# Designing a minibinder against GreA

The target is the bacterial transcription elongation factor GreA.

Target sequence: MEKILLTRAGYEKLIRELEFLSQVERPQVVRDILEAAQEGRVEKNPDFQSALVQRRQLERRIRQLQQTLANAEVLVGSNLSADKVRFNARVRVVNLNTGQEREYKMVGPLEADAAAGHLSLASPLGKALLGRAVGDRLQVQTPRGMRLYQVLEIHREPV

Starting binder sequence: KKLTAREYLAKSIGNYLAYLYHRRLTRIYRRAGDPSLARINWFVAKRHFLRAVRFYRKYRRAAAR

Co-folded model of the target and the binder:
């Protein structure tokens, strides 16, 4: 199982999420299931079926968090140079195939959020970016073919 | 114990308002770069939405009598 890199803050956020979902949310979902079951035939009750789906999604997330935290490696402090792509850096790149520019924050796998521009170091692009300098060109293999990128800017952020 | 139609409607509305509140918090935390809090709020929002629908159905059945 691959180790998962997290900041201290990221680790604490995942612990908070696990604790809330397991200690607060799950009992509420279970209560909803039990209440729905008391209201008649359960196999044809859409409210009961929807509650079961919600519980399944919740248990899946809890299991993912438990597994992640068991494999987590917490990084201490920032010692990265702004001249190279490192954990927690902001990096601007251009896709040379399309000309599109994007800015990413380099984060651990579970801190990733495509909508926020948080790019996992475990992703193909994240792995290819790690250790690169401004001006570097890199190739990333995707299921749809090879993508070519160039690093335009690197900015260090505090941890 | 079974509730009156009015009580079911109140529970439906209360849960719908809670859904809207947590849905808004989901967006706020996503924009603030805290996807963990966003996920927490989204799970809570979904639960409240399902409860709102459930109590609305119970209200409709009770009100039809």
């Amino acid at each position: 199982m691959e180790k998962i890199l997290l900041t201290r803050a990221g680790y604490e956020k995942l612990i908070r999420e696990l604790e809330f979902l397991s200690q607060v949310e799950r009992p509420q979902v279970v209560r909803d299931i039990l209440e729905a079951a008391q209201e008649g035939r359960v196999e044809k009750n859409p409210d009961f079926q929807s509650a079961l789906v919600q519980r399944r999604q919740l248990e899946r997330r809890i299991r993912q968090l438990q597994q992640t935290l068991a494999n987590a490696e917490v990084l201490v402090g920032s010692n990265l140079s702004a001249d190279k792509v490192r954990f927690n850096a902001r990096v601007r790149v251009v896709n040379l195939n399309t000309g599109q520019e994007r800015e990413y924050k380099m984060v651990g796998p579970l801190e990733a959020d495509a909508a926020a521009g948080h790019l996992s170091l475990a992703s193909p692009l994240g792995k290819a970016l790690l250790g690169r300098a401004v001006g570097d060109r890199l190739q990333v293999q995707t299921p749809r073919g090879m993508r070519l990128y160039q690093v335009l800017e690197i900015h260090r952020e505090p941890v | 114990k079974k509730l009156t139609a009015r009580e079911y409607l109140a529970k439906s509305i209360g849960n719908y308002l809670a859904y809207l509140y947590h849905r808004r918090l989901t967006r706020i935390y996503r924009r603030a770069g805290d996807p963990s809090l966003a996920r927490i709020n989204w799970f809570v929002a979904k639960r409240h939405f399902l409860r709102a629908v459930r109590f609305y159905r119970k209200y409709r059945r009770a009100a039809a009598r």

All structures and binding outcomes here are computed predictions, and none comes from a laboratory measurement.

## 1. L37A and F55H

Q: The starting design is our first template. Its L37 and F55, both in helix 2, make no steady target contact. Is predicted binding stronger or weaker with L37A and F55H?

A: Much weaker. No reliable bound arrangement emerges, and the old contacts do not explain why.

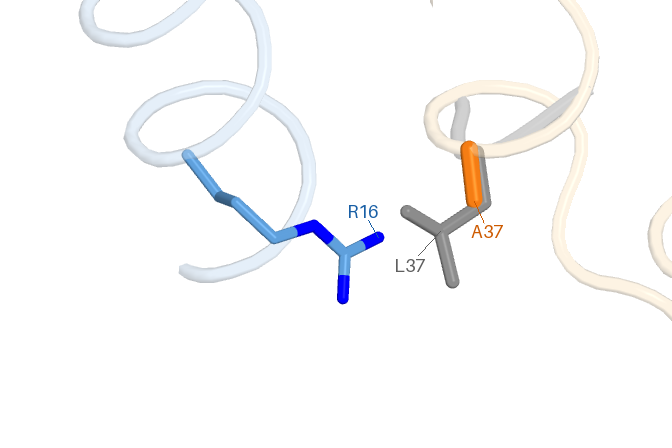
L37A overlaid on the template's pose near target R16, with the old side chain gray, the new one orange and target residues blue. Throughout, dashed lines are the polar contacts of just the one model drawn; a bond that most other predictions lack is treated as absent in the text.

## 2. G33A and V44I

Q: Binder G33, in the loop, grazes target K13, while V44 in helix 2 rests against target F20. Do G33A and V44I leave predicted binding increased, decreased or unchanged?

A: Decreased, and the binder's placement becomes uncertain. The loop may need glycine's flexibility, or isoleucine may crowd F20.

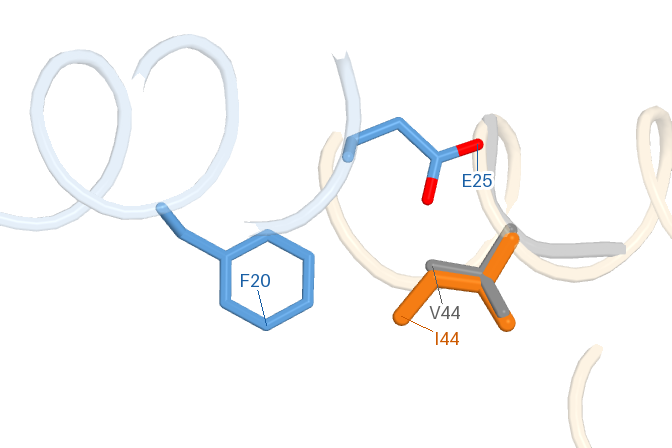
V44I overlaid on the template's pose, with target F20 and E25.

## 3. K58M

Q: Binder K58 in helix 2 lies against target E39 and forms a salt bridge with it. Is K58M good or bad for modelled binding?

A: Very bad. The candidate finds no convincing pose. Losing the charge pair may contribute, though that need not hold for every uncharged replacement.

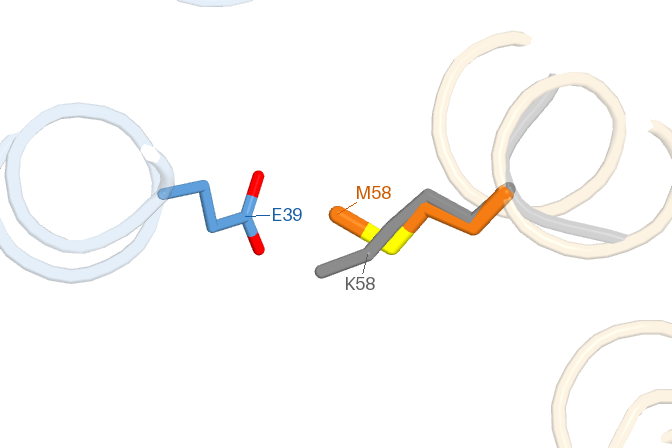
K58M overlaid on the template's pose, with target E39.

## 4. A32G, L37A and K58I

Q: Binder A32, in helix 1, and L37 have no steady partners, while K58 pairs with target E39. Would A32G, L37A and K58I be expected to disrupt binding?

A: Yes, severely. With no dependable complex to inspect, the loss cannot be assigned to any one swap.

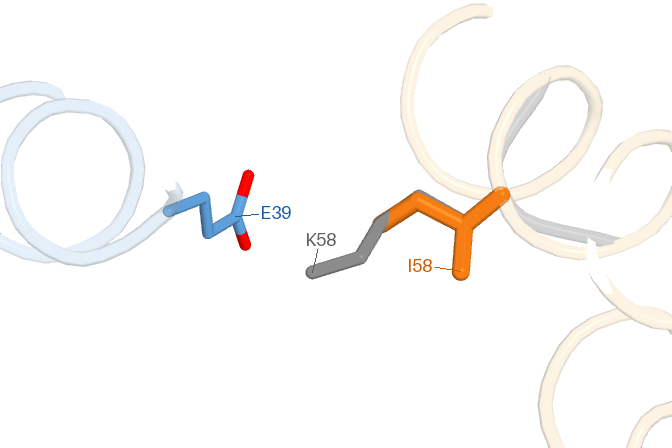
K58I overlaid on the template's pose, with target E39.

## 5. R54M and R57K

Q: In helix 2, binder R54 forms salt bridges with target E35 and E39 and touches D47. Binder R57 pairs with target D47 and touches P46. Are R54M and R57K favourable or unfavourable for predicted binding?

A: Strongly unfavourable, leaving no trustworthy pose. Methionine removes a charge and lysine shortens the reach of another, which probably suits this acidic patch poorly.

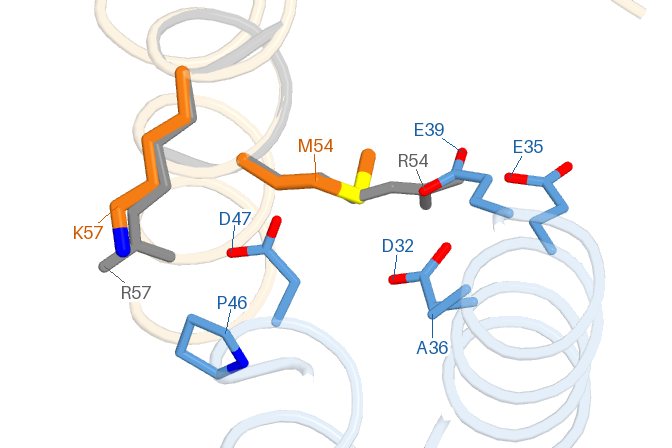
R54M and R57K overlaid on the template's pose, with target E35, E39, P46 and D47.

## 6. A32G, K46R and K58I

Q: Binder K46 in helix 2 touches target Q54 and hydrogen-bonds to Q57. Binder A32 has no steady partner, and K58 pairs with target E39. Is computed binding stronger or weaker with A32G, K46R and K58I?

A: Stronger, so this candidate becomes the template. R46 keeps lysine's contacts, G32 brushes target D113, and I58 only grazes E39. Binder R54 now rests against E39, while R57 leaves target P46.

Arginine's broad hydrogen-bonding group may suit the target's glutamines. However, candidate 4 differs by L37A as well, so K46R cannot take sole credit.

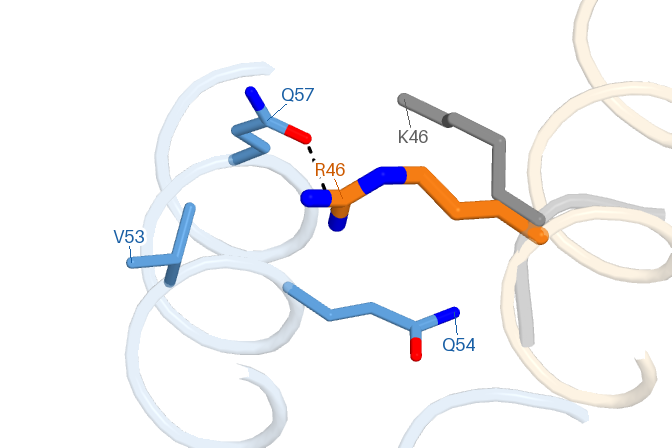
K46R with target V53, Q54 and Q57.

## 7. F43E

Q: Binder F43 in helix 2 nestles among target L21, Q57, L58 and R61, with a backbone hydrogen bond to Q54. Does F43E increase predicted binding, decrease it or leave it unchanged?

A: It decreases sharply, and no clear pose remains. A charged carboxylate is probably a poor substitute for an aromatic ring between leucines.

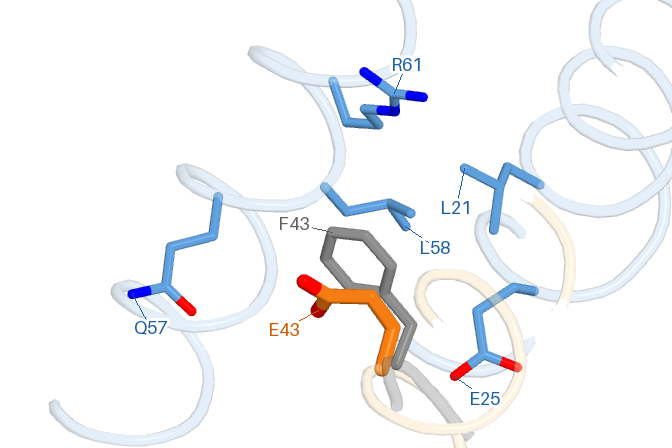
F43E overlaid on the template's pose, with target L21, Q57, L58 and R61.

## 8. G33L

Q: In this template, loop residue G33 makes a backbone hydrogen bond to target D113. Is G33L good or bad for predicted binding?

A: Bad. The binder sits differently, and L33 has no steady contact. As candidate 2 also suggests, the loop may favor a backbone shape that glycine adopts most easily.

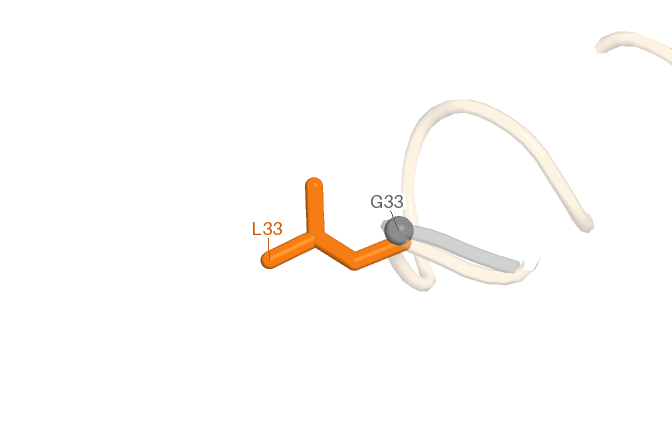
G33L with the template overlaid on the candidate's pose and no target residue close enough to draw.

## 9. R47T

Q: Binder R47 in helix 2 lies along target E25, Q28, V29 and D32, forming a salt bridge with E25. Would R47T disrupt modelled binding?

A: Yes, badly, and the binder cannot be placed reliably. Threonine is neutral, likely too short to span these residues, and less suited to a helix.

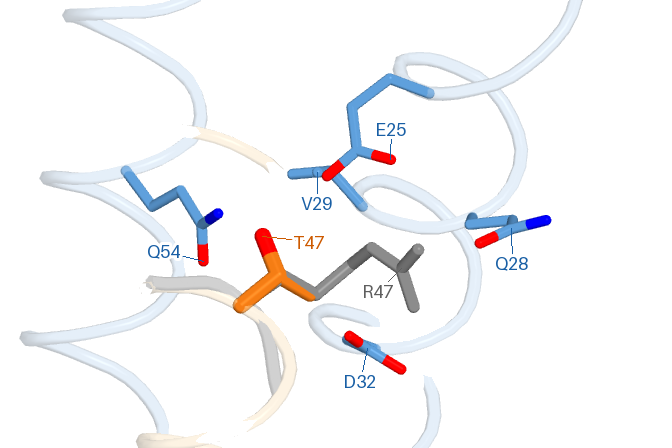
R47T overlaid on the template's pose, with target E25, Q28, V29 and D32.

## 10. S36A, I40F and R47Q

Q: Early in helix 2, binder S36 touches target K13 and hydrogen-bonds to E17, while binder I40 meets target E17 and F20. Binder R47 pairs with target E25. Are S36A, I40F and R47Q predicted to be favourable or unfavourable?

A: Highly unfavourable, with no settled pose. A lost hydrogen bond, added bulk and a lost charge could each contribute.

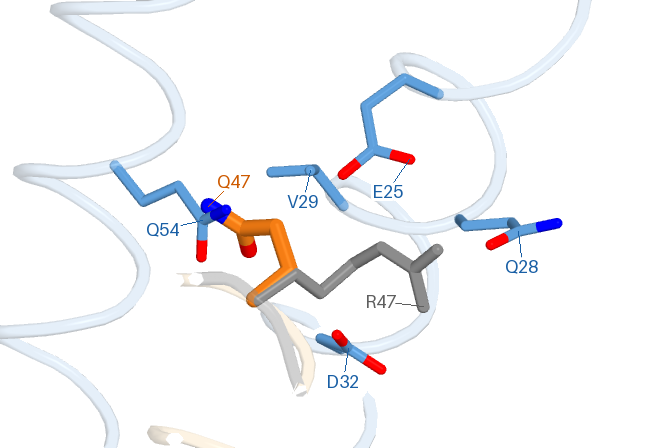
R47Q overlaid on the template's pose, with target E25, Q28, V29 and D32.

## 11. R39K, R47L and L50V

Q: Along helix 2, binder R39 touches target E17 and the like-charged R61. Binder R47 pairs with target E25, and binder L50 meets target S50 and Q54. Is predicted binding stronger or weaker after R39K, R47L and L50V?

A: Far weaker, and the complex is uncertain. Removing R47 is a plausible cause given candidate 9, though the other swaps may matter too.

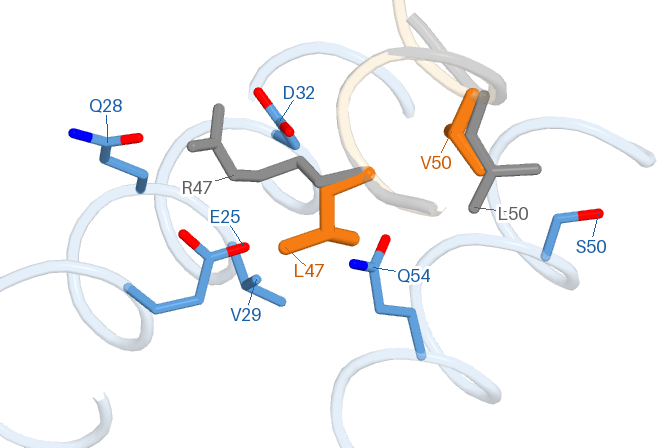
R47L and L50V overlaid on the template's pose, with target E25, Q28, S50 and Q54.

## 12. I40F

Q: Binder I40 sits against target E17 and F20. With I40F alone, is computed binding increased, decreased or unchanged?

A: Greatly decreased, without a credible pose. The rigid ring probably does not fit where isoleucine does, which could also account for candidate 10.

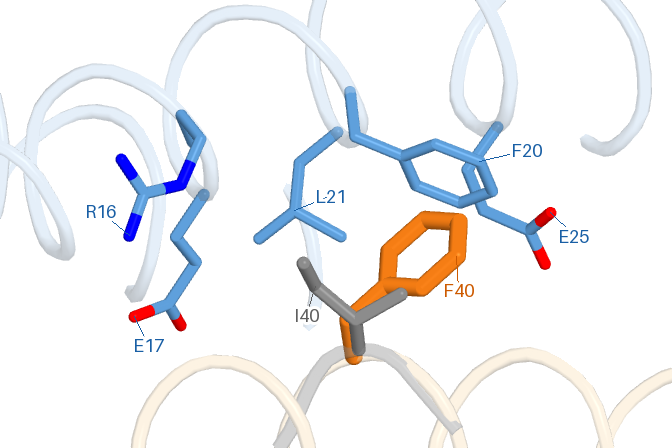
I40F overlaid on the template's pose, with target E17, F20 and L21.

## 13. L17R and R30H

Q: Binder L17 and R30 lie in helix 1, without steady target contacts. Are L17R and R30H good or bad for predicted binding?

A: Good, and both join the template. Neither new residue holds onto the target. Elsewhere, binder S36 gains a hydrogen bond to the backbone of target K13 but loses its packing against E17. Binder F43 reaches target E25, and binder R57 regains target P46. Any benefit appears indirect, and the contacts do not reveal its origin.

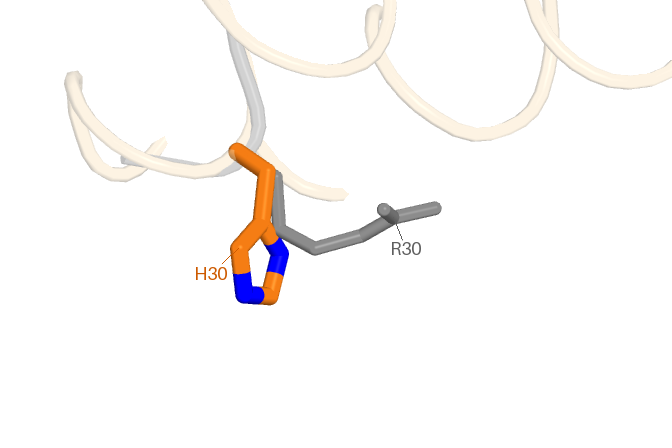
R30H with the earlier template overlaid on the candidate's pose and no target residue close enough to draw.

## 14. R54I

Q: Binder R54 now forms salt bridges with target D32, E35 and E39, and also touches A36 and D47. Would R54I disrupt predicted binding?

A: Yes, it weakens. I54 retains only the D47 contact. Nearby contacts shift, with binder F43 losing target E25 and its hydrogen bond to Q54. The likely reason is that a short hydrocarbon cannot replace arginine's charge among these carboxylates.

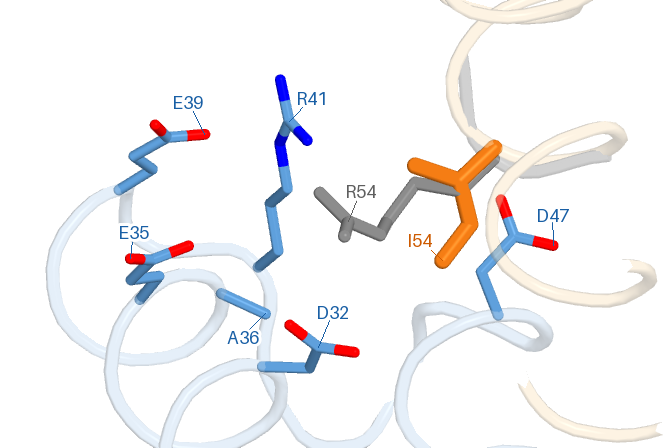
R54I with target D32, E35, A36, E39 and D47.

## 15. F43L, R46V and R61H

Q: Binder F43 occupies the patch around target L21 and L58, and binder R46 hydrogen-bonds to target Q54 and Q57. The binder's own R61, late in helix 2, skims target E39. Are F43L, R46V and R61H favourable or unfavourable for modelled binding?

A: Very unfavourable, with no well-defined complex. Leucine offers less surface than phenylalanine, and valine's side chain cannot hydrogen-bond. Either might matter, but the swaps are not tested separately.

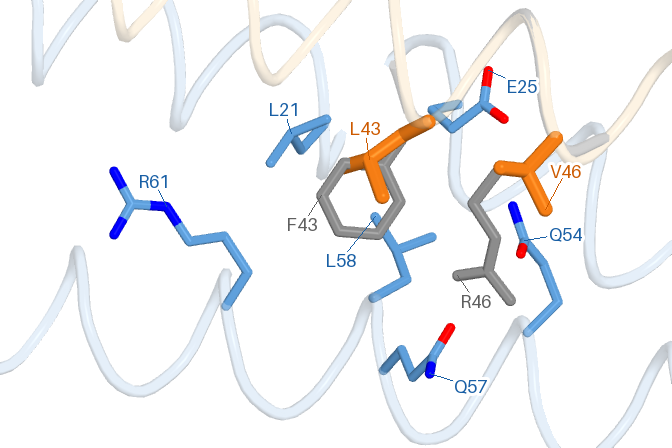
F43L and R46V overlaid on the template's pose, with target L21, Q54, Q57 and L58.

## 16. L37A

Q: Binder L37 now lightly touches target R16. Is predicted binding stronger or weaker with L37A alone?

A: Stronger, and the swap is kept. A37 has no steady target contact. Binder R51 gains a hydrogen bond to target Q28, and binder S36 settles against target E17 again while losing its hydrogen bond to K13. Binder R47 lets go of target V29.

Alanine favors helices and may help this one seat itself. The losses in candidates 1 and 4, which also carry L37A, may therefore reflect their other swaps or the earlier template.

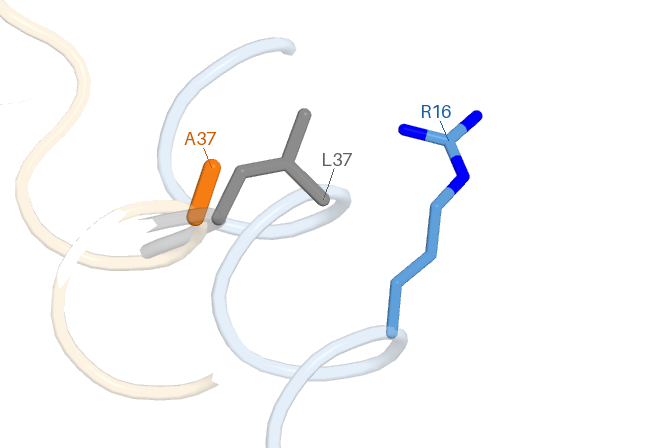
L37A with target R16.

## What GreA wants from a binder

Candidate 16 is the best design overall, predicted to bind far better than the start. It carries L17R, R30H, A32G, L37A, K46R and K58I.

Final sequence: KKLTAREYLAKSIGNYRAYLYHRRLTRIYHRGGDPSAARINWFVARRHFLRAVRFYRIYRRAAAR

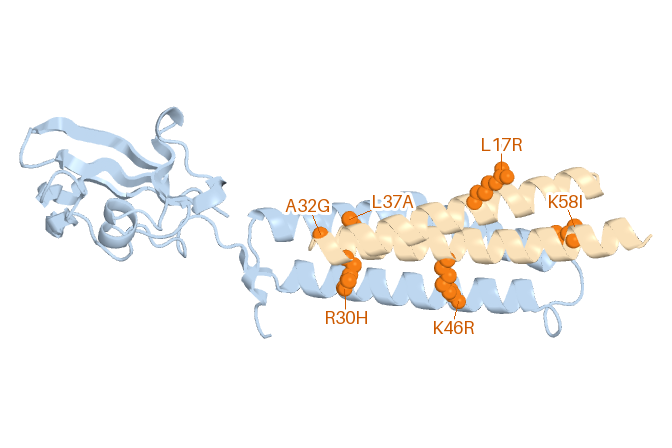
The final complex, with the target pale blue, the binder pale orange and side chains that differ from the start as orange spheres.

The predictions favor an interface carried by binder helix 2. Its hydrophobic centre wants an aromatic F43 against target L21 and L58, with the modestly sized binder I40 and V44 against target F20.

Long, positive side chains suit the acidic stretch. Binder R47 pairs with target E25, and binder R54 with target D32, E35 and E39, and single swaps support keeping both. Binder R51, R57 and R61 add salt bridges to target D32, D47 and E39 respectively, while binder position 58 can be uncharged in the right company. Hydrogen-bond donors fit at binder S36, facing target E17, and binder R46, facing target Q54 and Q57.

The predictions argue against a negative charge at binder position 43, an aromatic ring at 40, shorter neutral residues at 47 or 54, and replacing the loop's G33. They also favor exploring positions outside the interface, where swaps can help without making a contact of their own.